# Designing a minibinder for tRNA-specific adenosine deaminase

The target is a bacterial tRNA-specific adenosine deaminase.

Target sequence: MISANQQRIDAGYMAQALELAKRAGESDEVPVGALVVLSGQVLGVGYNRCIIDHDPCGHAEVLALQAAAKKLQSSRLDGATLYVTLEPCLMCCGALLQARVARLVFGAREPRTGGVVSIHEALRLHGVDHHIAVTEGVAADEAALMMQLFFQRRR

Starting binder sequence: DDEDEEETLEELMEVLEDMIASLIITFEMFLELAENDGDEELIELALKILEKQAKDIIEAAEEIEEAEQ

Co-folded model of the target and the binder:
């Protein structure tokens, strides 16, 4: 289904997303990192900034999509792949659909708020007219460990 | 198709750099857990991740060596 070459490419970009997640954690943000790739080029990056920016929508995915859209001077990211360390929530699933991203790659599932497979299947809701291919579980253990350590520290 | 999946030495080196960066992040998490009497299950997870990352890095390095021949 996914080629060995694509698996290696995905792992590389997820490693970069983990570096971004680490930066969020160092700022006492939930450690989530994301990047948008098109034609082998990183067009935008983001890490969680809800607290720092006082922005309830300041998720890694939204920030990465916004950065990529600005770089392309377009509200549509046709053909792009979004890589994110944690399963997108319902809000971010809507952002992915609005941006018309072609592919989503995520790491760890988020059982409390995950909108892709965990508590919703938001990318497949009735009336959705855009298909996003999904690959999950890339660097999942690494992402899960980072999340668990973050919350352990805050106990 | 082999043509579509060909890798250059440059692409292999970039993957290796990314793999090493990930191992460093995991190792730092392991050290934090070990130095602060962290959760034993998390320590075991960190060690399992490190083992897999090291194996993958070795395999990538071997692939680079073969490509240089």
């Amino acid at each position: 289904m996914i080629s060995a070459n694509q698996q290696r490419i995905d792992a590389g970009y997820m490693a970069q997303a983990l570096e971004l997640a680490k930066r969020a954690g160092e700022s006492d943000e939930v450690p989530v990192g994301a990047l948008v790739v098109l034609s082998g080029q990183v067009l935008g990056v983001g890490y969680n900034r809800c607290i720092i920016d006082h922005d309830p929508c300041g998720h890694a995915e939204v920030l990465a999509l916004q950065a990529a859209a600005k770089k392309l001077q377009s509200s549509r990211l046709d053909g792009a792949t979004l890589y994110v360390t944690l399963e997108p929530c319902l809000m971010c699933c809507g952002a992915l659909l609005q941006a018309r991203v072609a592919r989503l790659v995520f790491g760890a599932r988020e059982p409390r708020t995950g909108g892709v497979v965990s508590i919703h299947e938001a990318l497949r809701l009735h009336g959705v007219d855009h298909h996003i291919a999904v690959t999950e579980g890339v660097a999942a253990d690494e992402a899960a460990l980072m999340m668990q350590l973050f919350f352990q520290r805050r106990r | 198709d082999d043509e579509d999946e060909e890798e250059t030495l440059e692409e292999l080196m970039e993957v290796l750099e990314d793999m090493i960066a990930s191992l460093i992040i995991t190792f730092e998490m392991f050290l934090e857990l070990a130095e602060n009497d962290g959760d034993e299950e998390l320590i075991e997870l960190a060690l399992k991740i490190l083992e897999k990352q090291a194996k993958d890095i070795i395999e990538a390095a071997e692939e680079i060596e073969e490509a240089e021949q």

All structures and outcomes here are computed rather than measured, with each edit judged by how a predicted interface scores.

## 1. A46L

Binder A46, in helix 2, only grazes target L145. What happens when it becomes leucine?

Result: The edit is computed to be strongly unfavorable. The binder can no longer be placed reliably on the target, so no new contacts can be read. There may be too little room here for a larger side chain.

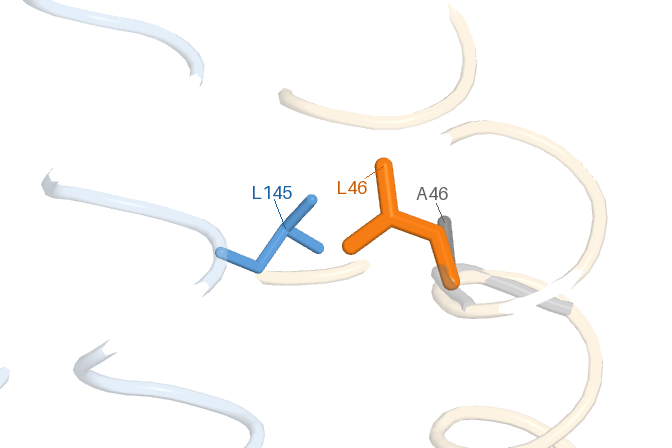
A46L near target L145, with the variant laid onto the earlier pose and the old side chain in gray, the new in orange and target residues in blue. In every panel, a dashed line is a polar contact in that particular model; only those that persist from model to model count as bonds in the text.

## 2. D18N and A21L

In binder helix 1, D18 rests against target G12, while A21 just reaches target E19. How does the design respond to a neutral amide at 18 and a leucine at 21?

Result: The modelled interface improves, and this variant becomes the working design. N18 stays against G12, L21 settles onto target A15, and binder I25 trades its contact with target K22 for one with L18. Leucine plausibly covers more nonpolar surface, while asparagine avoids holding a charge against the target helix. Either edit, or both, could be responsible.

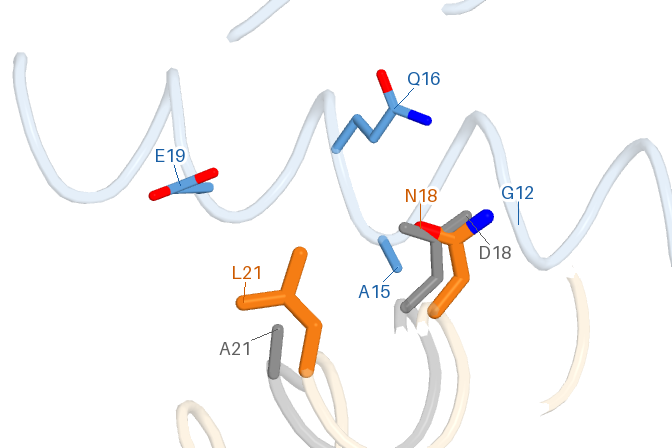
D18N and A21L beside target G12, A15, Q16 and E19.

## 3. D39E and I49E

Binder D39, in the loop between the helices, brushes target Q152. I49, in helix 2, lies against target D141, E142 and L145. How does glutamate fare at both positions?

Result: The variant is far inferior by the score. E39 still only brushes Q152. E49 keeps contact with E142 but loses L145, and it brings a negative charge close to both D141 and E142. Repulsion and lost hydrophobic contact at 49 are the likeliest causes, although that edit is not tested alone.

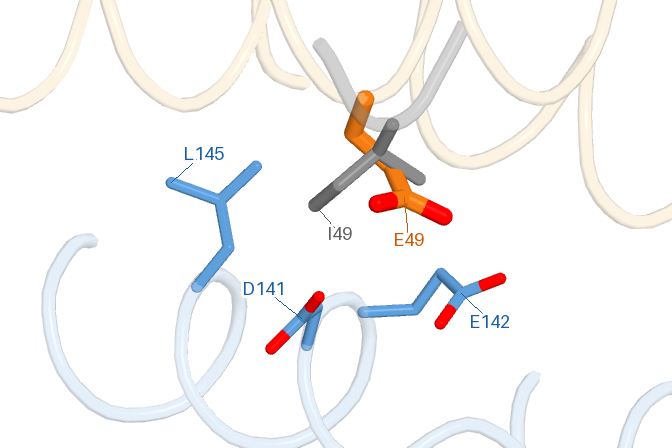
I49E beside target D141, E142 and L145.

## 4. M29Y and E63D

Binder M29, in helix 1, meets a hydrophobic patch formed by target L145, M146 and L149. E63, in helix 2, makes a salt bridge with target R8. What follows from an aromatic ring at 29 and a shorter acid at 63?

Result: The modelled interface deteriorates sharply. Y29 keeps M146 and L149 but loses L145, and D63 no longer holds R8. Binder E32 also loses its contact with target L149, while I25 regains target K22. A rigid ring may fit the patch less well than flexible methionine, and aspartate may be too short for the salt bridge. The two effects cannot be separated.

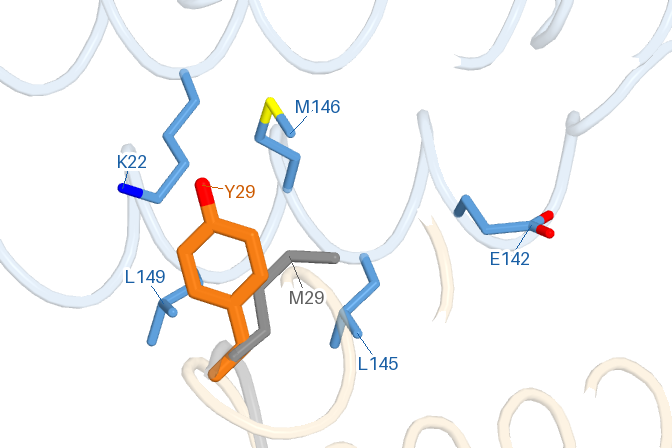
M29Y among target K22, E142, L145, M146 and L149.

## 5. L21Y and L33M

Two leucines in binder helix 1 are edited: L21, which sits on target A15, and L33, which sits on target L149. Can tyrosine and methionine take their places?

Result: This pair is computed to be very unfavorable. M33 still touches L149, but Y21 finds no lasting partner on the target. That points to position 21, where tyrosine may be too bulky to lie as leucine does, though a cost from M33 cannot be excluded.

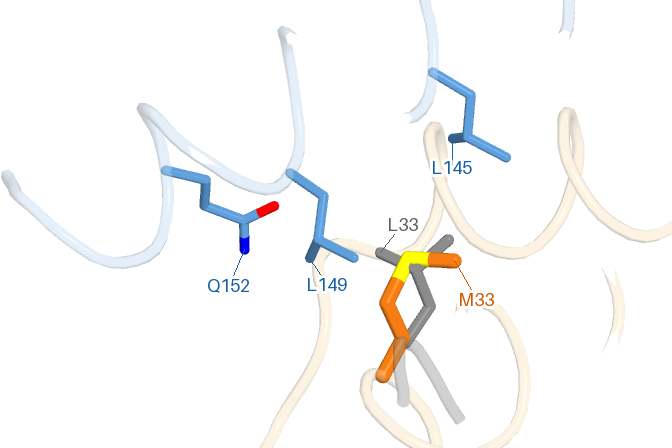
L33M beside target L145, L149 and Q152.

## 6. E7F

Binder E7, in the acidic N-terminal loop, has no persistent contact with the target. What does a phenylalanine do here?

Result: The edit is computed to be favorable and joins D18N and A21L in the working design. F7 lies against target N5, R8 and I9. An aromatic ring can cover both isoleucine and the nonpolar stem of arginine, so it probably gives the loop an anchor on the target's first helix.

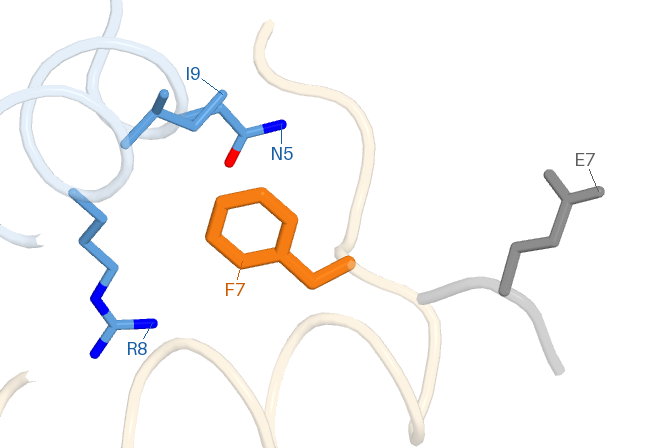
E7F beside target N5, R8 and I9, with the old binder laid onto the new pose.

## 7. A60T

Binder A60, in helix 2, makes glancing contact with target R8. Does threonine, with its hydroxyl group, make a difference?

Result: The score is essentially unchanged, and A60 stays. T60 does form a hydrogen bond to R8. A bond to an exposed arginine may do little more than replace one with water.

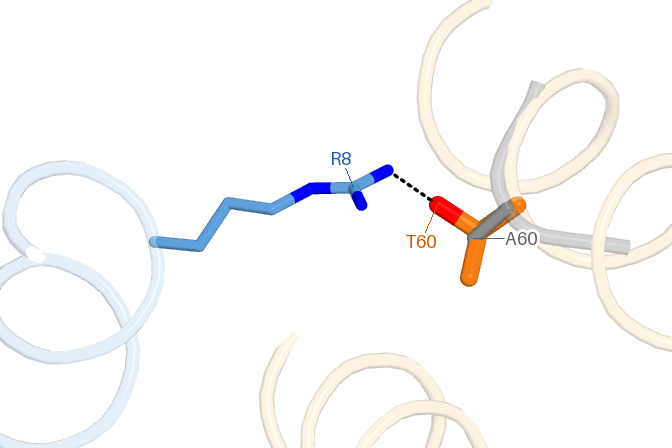
A60T beside target R8.

## 8. I25V and E63H

Binder I25, in helix 1, rests on target L18 and E19, and binder E63 pairs with target R8. What is the effect of trimming the first to valine and turning the second into histidine?

Result: The variant is inferior by the score. V25 keeps E19 but loses L18, and H63 makes no stable contact, although binder E28 now lies closer against target K22. The missing methyl group and the missing salt bridge could each contribute. Both replacements of E63 so far lose R8, but each comes with a second edit.

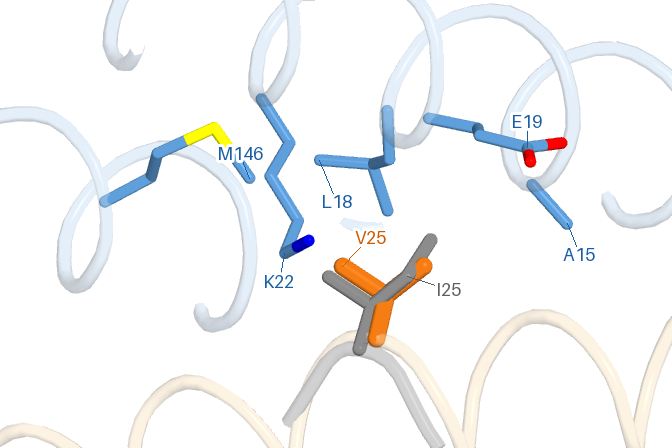
I25V among target A15, L18, E19, K22 and M146.

## 9. E28D

Binder E28, in helix 1, forms a salt bridge with target K22. Does the length of this acid matter?

Result: The modelled interface is about as good as before, and the working design keeps E28. D28 makes the same salt bridge, perhaps because the flexible lysine can adjust to a shorter partner.

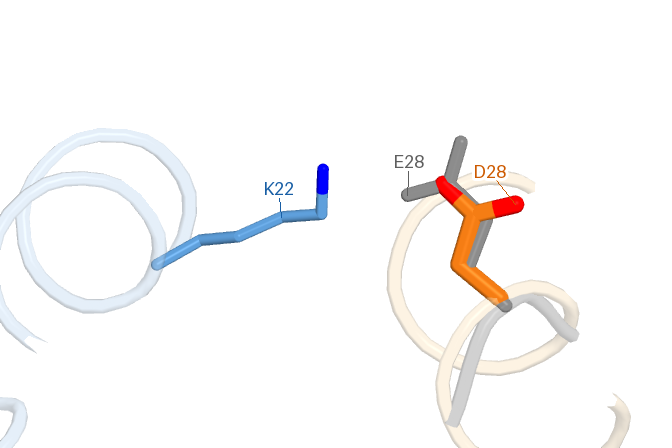
E28D beside target K22.

## 10. D4N and A46Y

Binder D4, in the N-terminal loop, lightly touches target S3 and N5, and binder A46 grazes target L145. How do asparagine at 4 and tyrosine at 46 fare together?

Result: The modelled interface deteriorates severely, leaving no trustworthy placement of the binder. Since A46L does the same on its own, bulk at 46 is the main suspect, perhaps disturbing how the binder's helices sit against each other or the target. The effect of D4N alone is unknown.

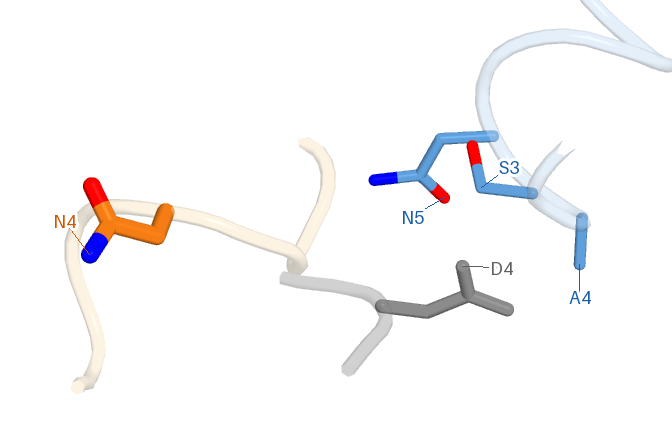
D4N near target S3, A4 and N5, with the variant laid onto the earlier pose.

## 11. I25F

Binder I25 contacts target L18 and E19. What happens when it grows into phenylalanine?

Result: The variant is markedly inferior by the score. F25 touches target L18, K22 and M146, but it leaves E19, and binder L21 loses its contacts with target A15 and Q16. The ring seems to make room for itself at the expense of the neighboring turn of the helix. Together with the valine variant, this suggests that isoleucine is close to the size the site accepts.

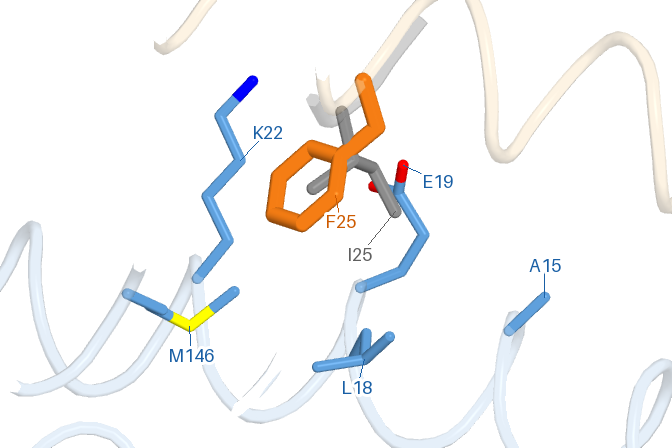
I25F among target A15, L18, E19, K22 and M146.

## 12. E3D and D56E

Neither binder E3, in the N-terminal loop, nor D56, in helix 2, keeps contact with the target. What comes of shortening one acid and lengthening the other?

Result: The pair is computed to be neutral and is not kept. Both new residues stay clear of the target, and the charge is the same as before.

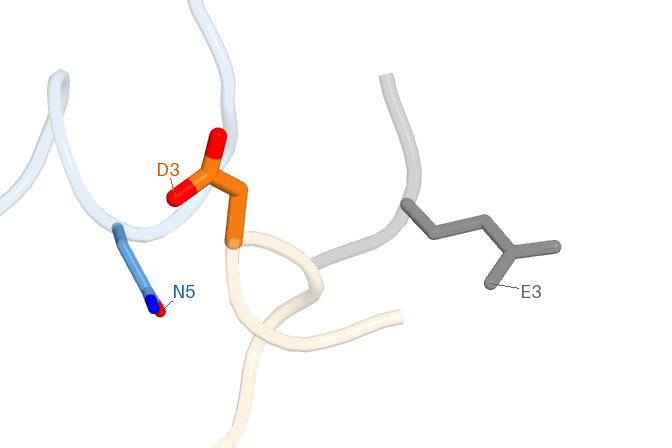
E3D near target N5, with the old binder laid onto the new pose.

## 13. E28D and E59Q

Binder E28 pairs with target K22, while E59, in helix 2, has no regular partner on the target. What if the shorter acid at 28 is combined with a neutral amide at 59?

Result: The score hardly moves, so the working design stands. D28 again keeps the salt bridge, and Q59 only skims target R8. As E28D is neutral alone, the charge at 59 appears to matter little.

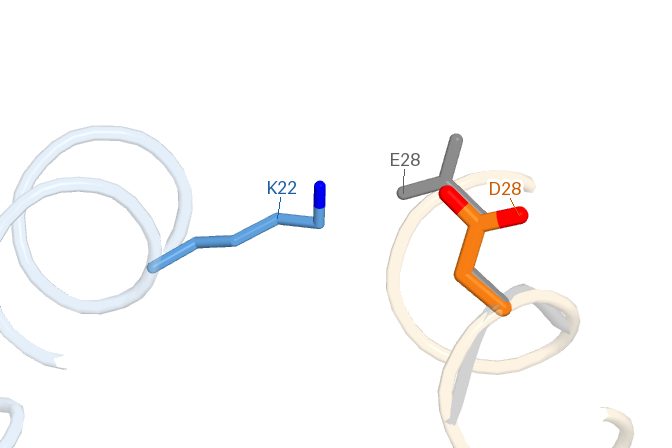
E28D beside target K22.

## 14. D2N and S22A

Binder D2, near the N-terminus, stays off the target, and binder S22, in helix 1, just touches target A15. Does removing a charge from one and a hydroxyl from the other count for anything?

Result: The modelled interface neither improves nor deteriorates appreciably, and neither edit is retained. N2 remains out of contact, and binder A22 touches A15 as lightly as serine does.

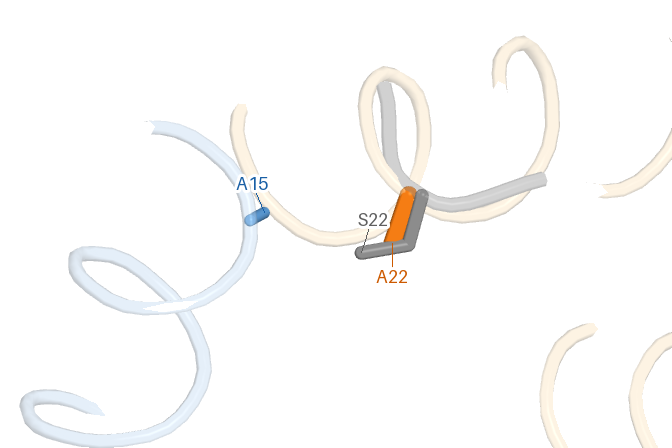
S22A beside target A15.

## 15. E3D and E5G

In the binder's N-terminal loop, E3 has no lasting target contact and E5 brushes target N5. How does the loop take an aspartate at 3 and a glycine at 5?

Result: The variant is level with the working design by the score and is set aside. D3 stays off the target, while G5 makes a backbone hydrogen bond to target N5. Glycine may let the chain approach more closely, with its extra flexibility offsetting any gain.

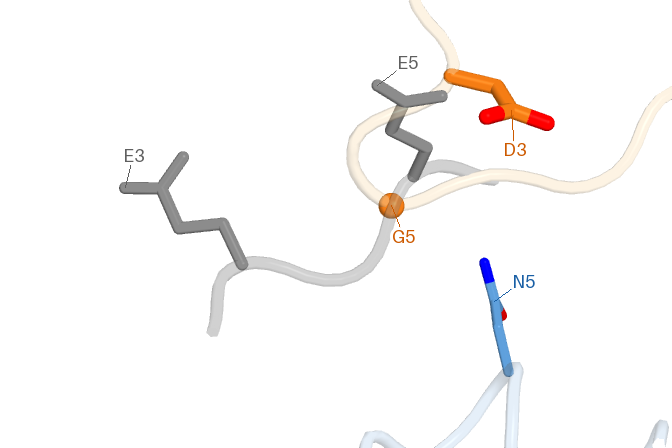
E5G and E3D near target N5.

## 16. E5G

Binder E5 has only its light contact with target N5. What does glycine do without the accompanying edit at 3?

Result: Alone, it is also computed to be neutral, and E5 remains. The backbone hydrogen bond to N5 appears again. As with A60T, an extra hydrogen bond need not bring a better score.

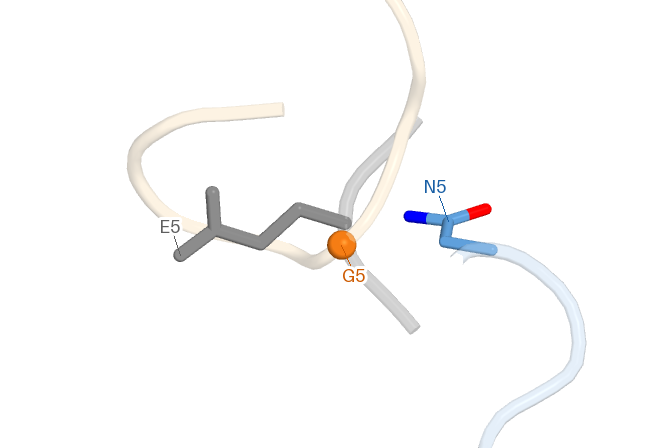
E5G beside target N5.

## 17. S22A

Binder S22 lies at the edge of contact with target A15. What is the effect of alanine by itself?

Result: The score shows no real difference, and S22 is kept. Binder A22 makes the same faint contact, which suggests that the serine hydroxyl contributes little to the interface.

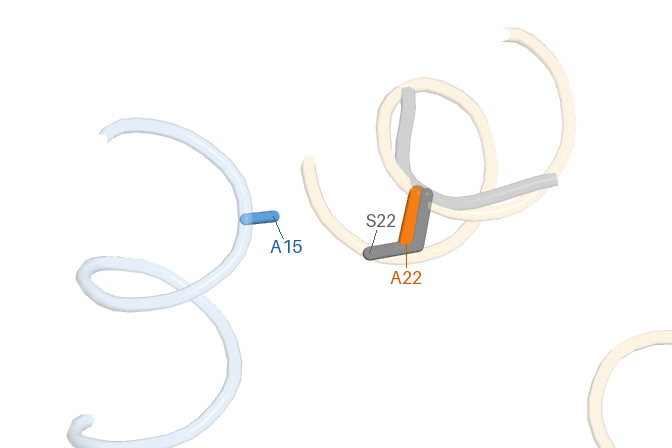
S22A beside target A15.

## 18. D2N and E59A

Binder D2 and E59 both lack a persistent partner on the target. What happens when both lose their negative charge?

Result: The modelled interface is much the same, and the edits are not adopted. Neither N2 nor A59 engages the target, so these two charges appear dispensable.

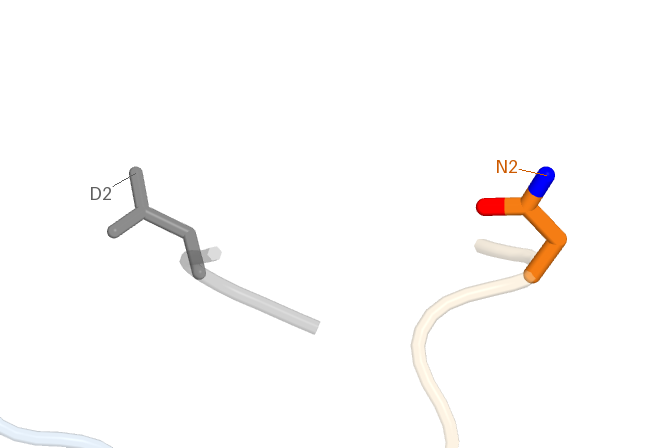
D2N, with the old binder laid onto the new pose and no target residue near enough to be drawn.

## The final design

The best design overall is variant 6, which carries E7F, D18N and A21L. It is superior to the start by the score, and its interface is predicted with confidence.

Final binder sequence: DDEDEEFTLEELMEVLENMILSLIITFEMFLELAENDGDEELIELALKILEKQAKDIIEAAEEIEEAEQ

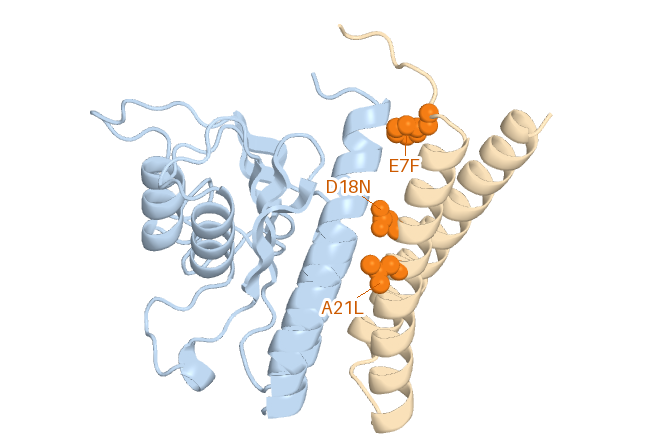
The final complex, with the target in pale blue, the binder in pale orange and the side chains that differ from the start as orange spheres.

## What this target wants from a binder

The predictions favor nonpolar side chains of well-matched size against two target helices. Along the target's N-terminal helix, they favor an aromatic ring at binder position 7, against N5, R8 and I9. Binder V15 meets R8, neutral N18 meets G12, L21 covers A15 and Q16, and I25 covers L18 and E19. The benefit of N18 and L21 is seen only as a pair.

On the target's C-terminal helix, binder M29, L33, L42, L45 and I49 cover the patch around L145, M146 and L149. The predictions favor keeping these aliphatic, with a small residue at 46.

Binder acids pair with the target's basic residues: E28 with K22, E32 with R153 and E63 with R8. Aspartate serves equally at 28 but loses the salt bridge at 63. Binder Q53 and the backbone of D39 add hydrogen bonds to target E142 and Q152. The edits tried at binder positions 2, 3, 5, 22, 56, 59 and 60 make little computed difference.

The clearest things to avoid are bulky residues at binder positions 25 and 46, where F and L, respectively, are each strongly unfavorable alone. Paired edits also argue, less conclusively, against tyrosine at 21 or 29, valine at 25, giving up E63, and an acid at 49 facing target D141 and E142.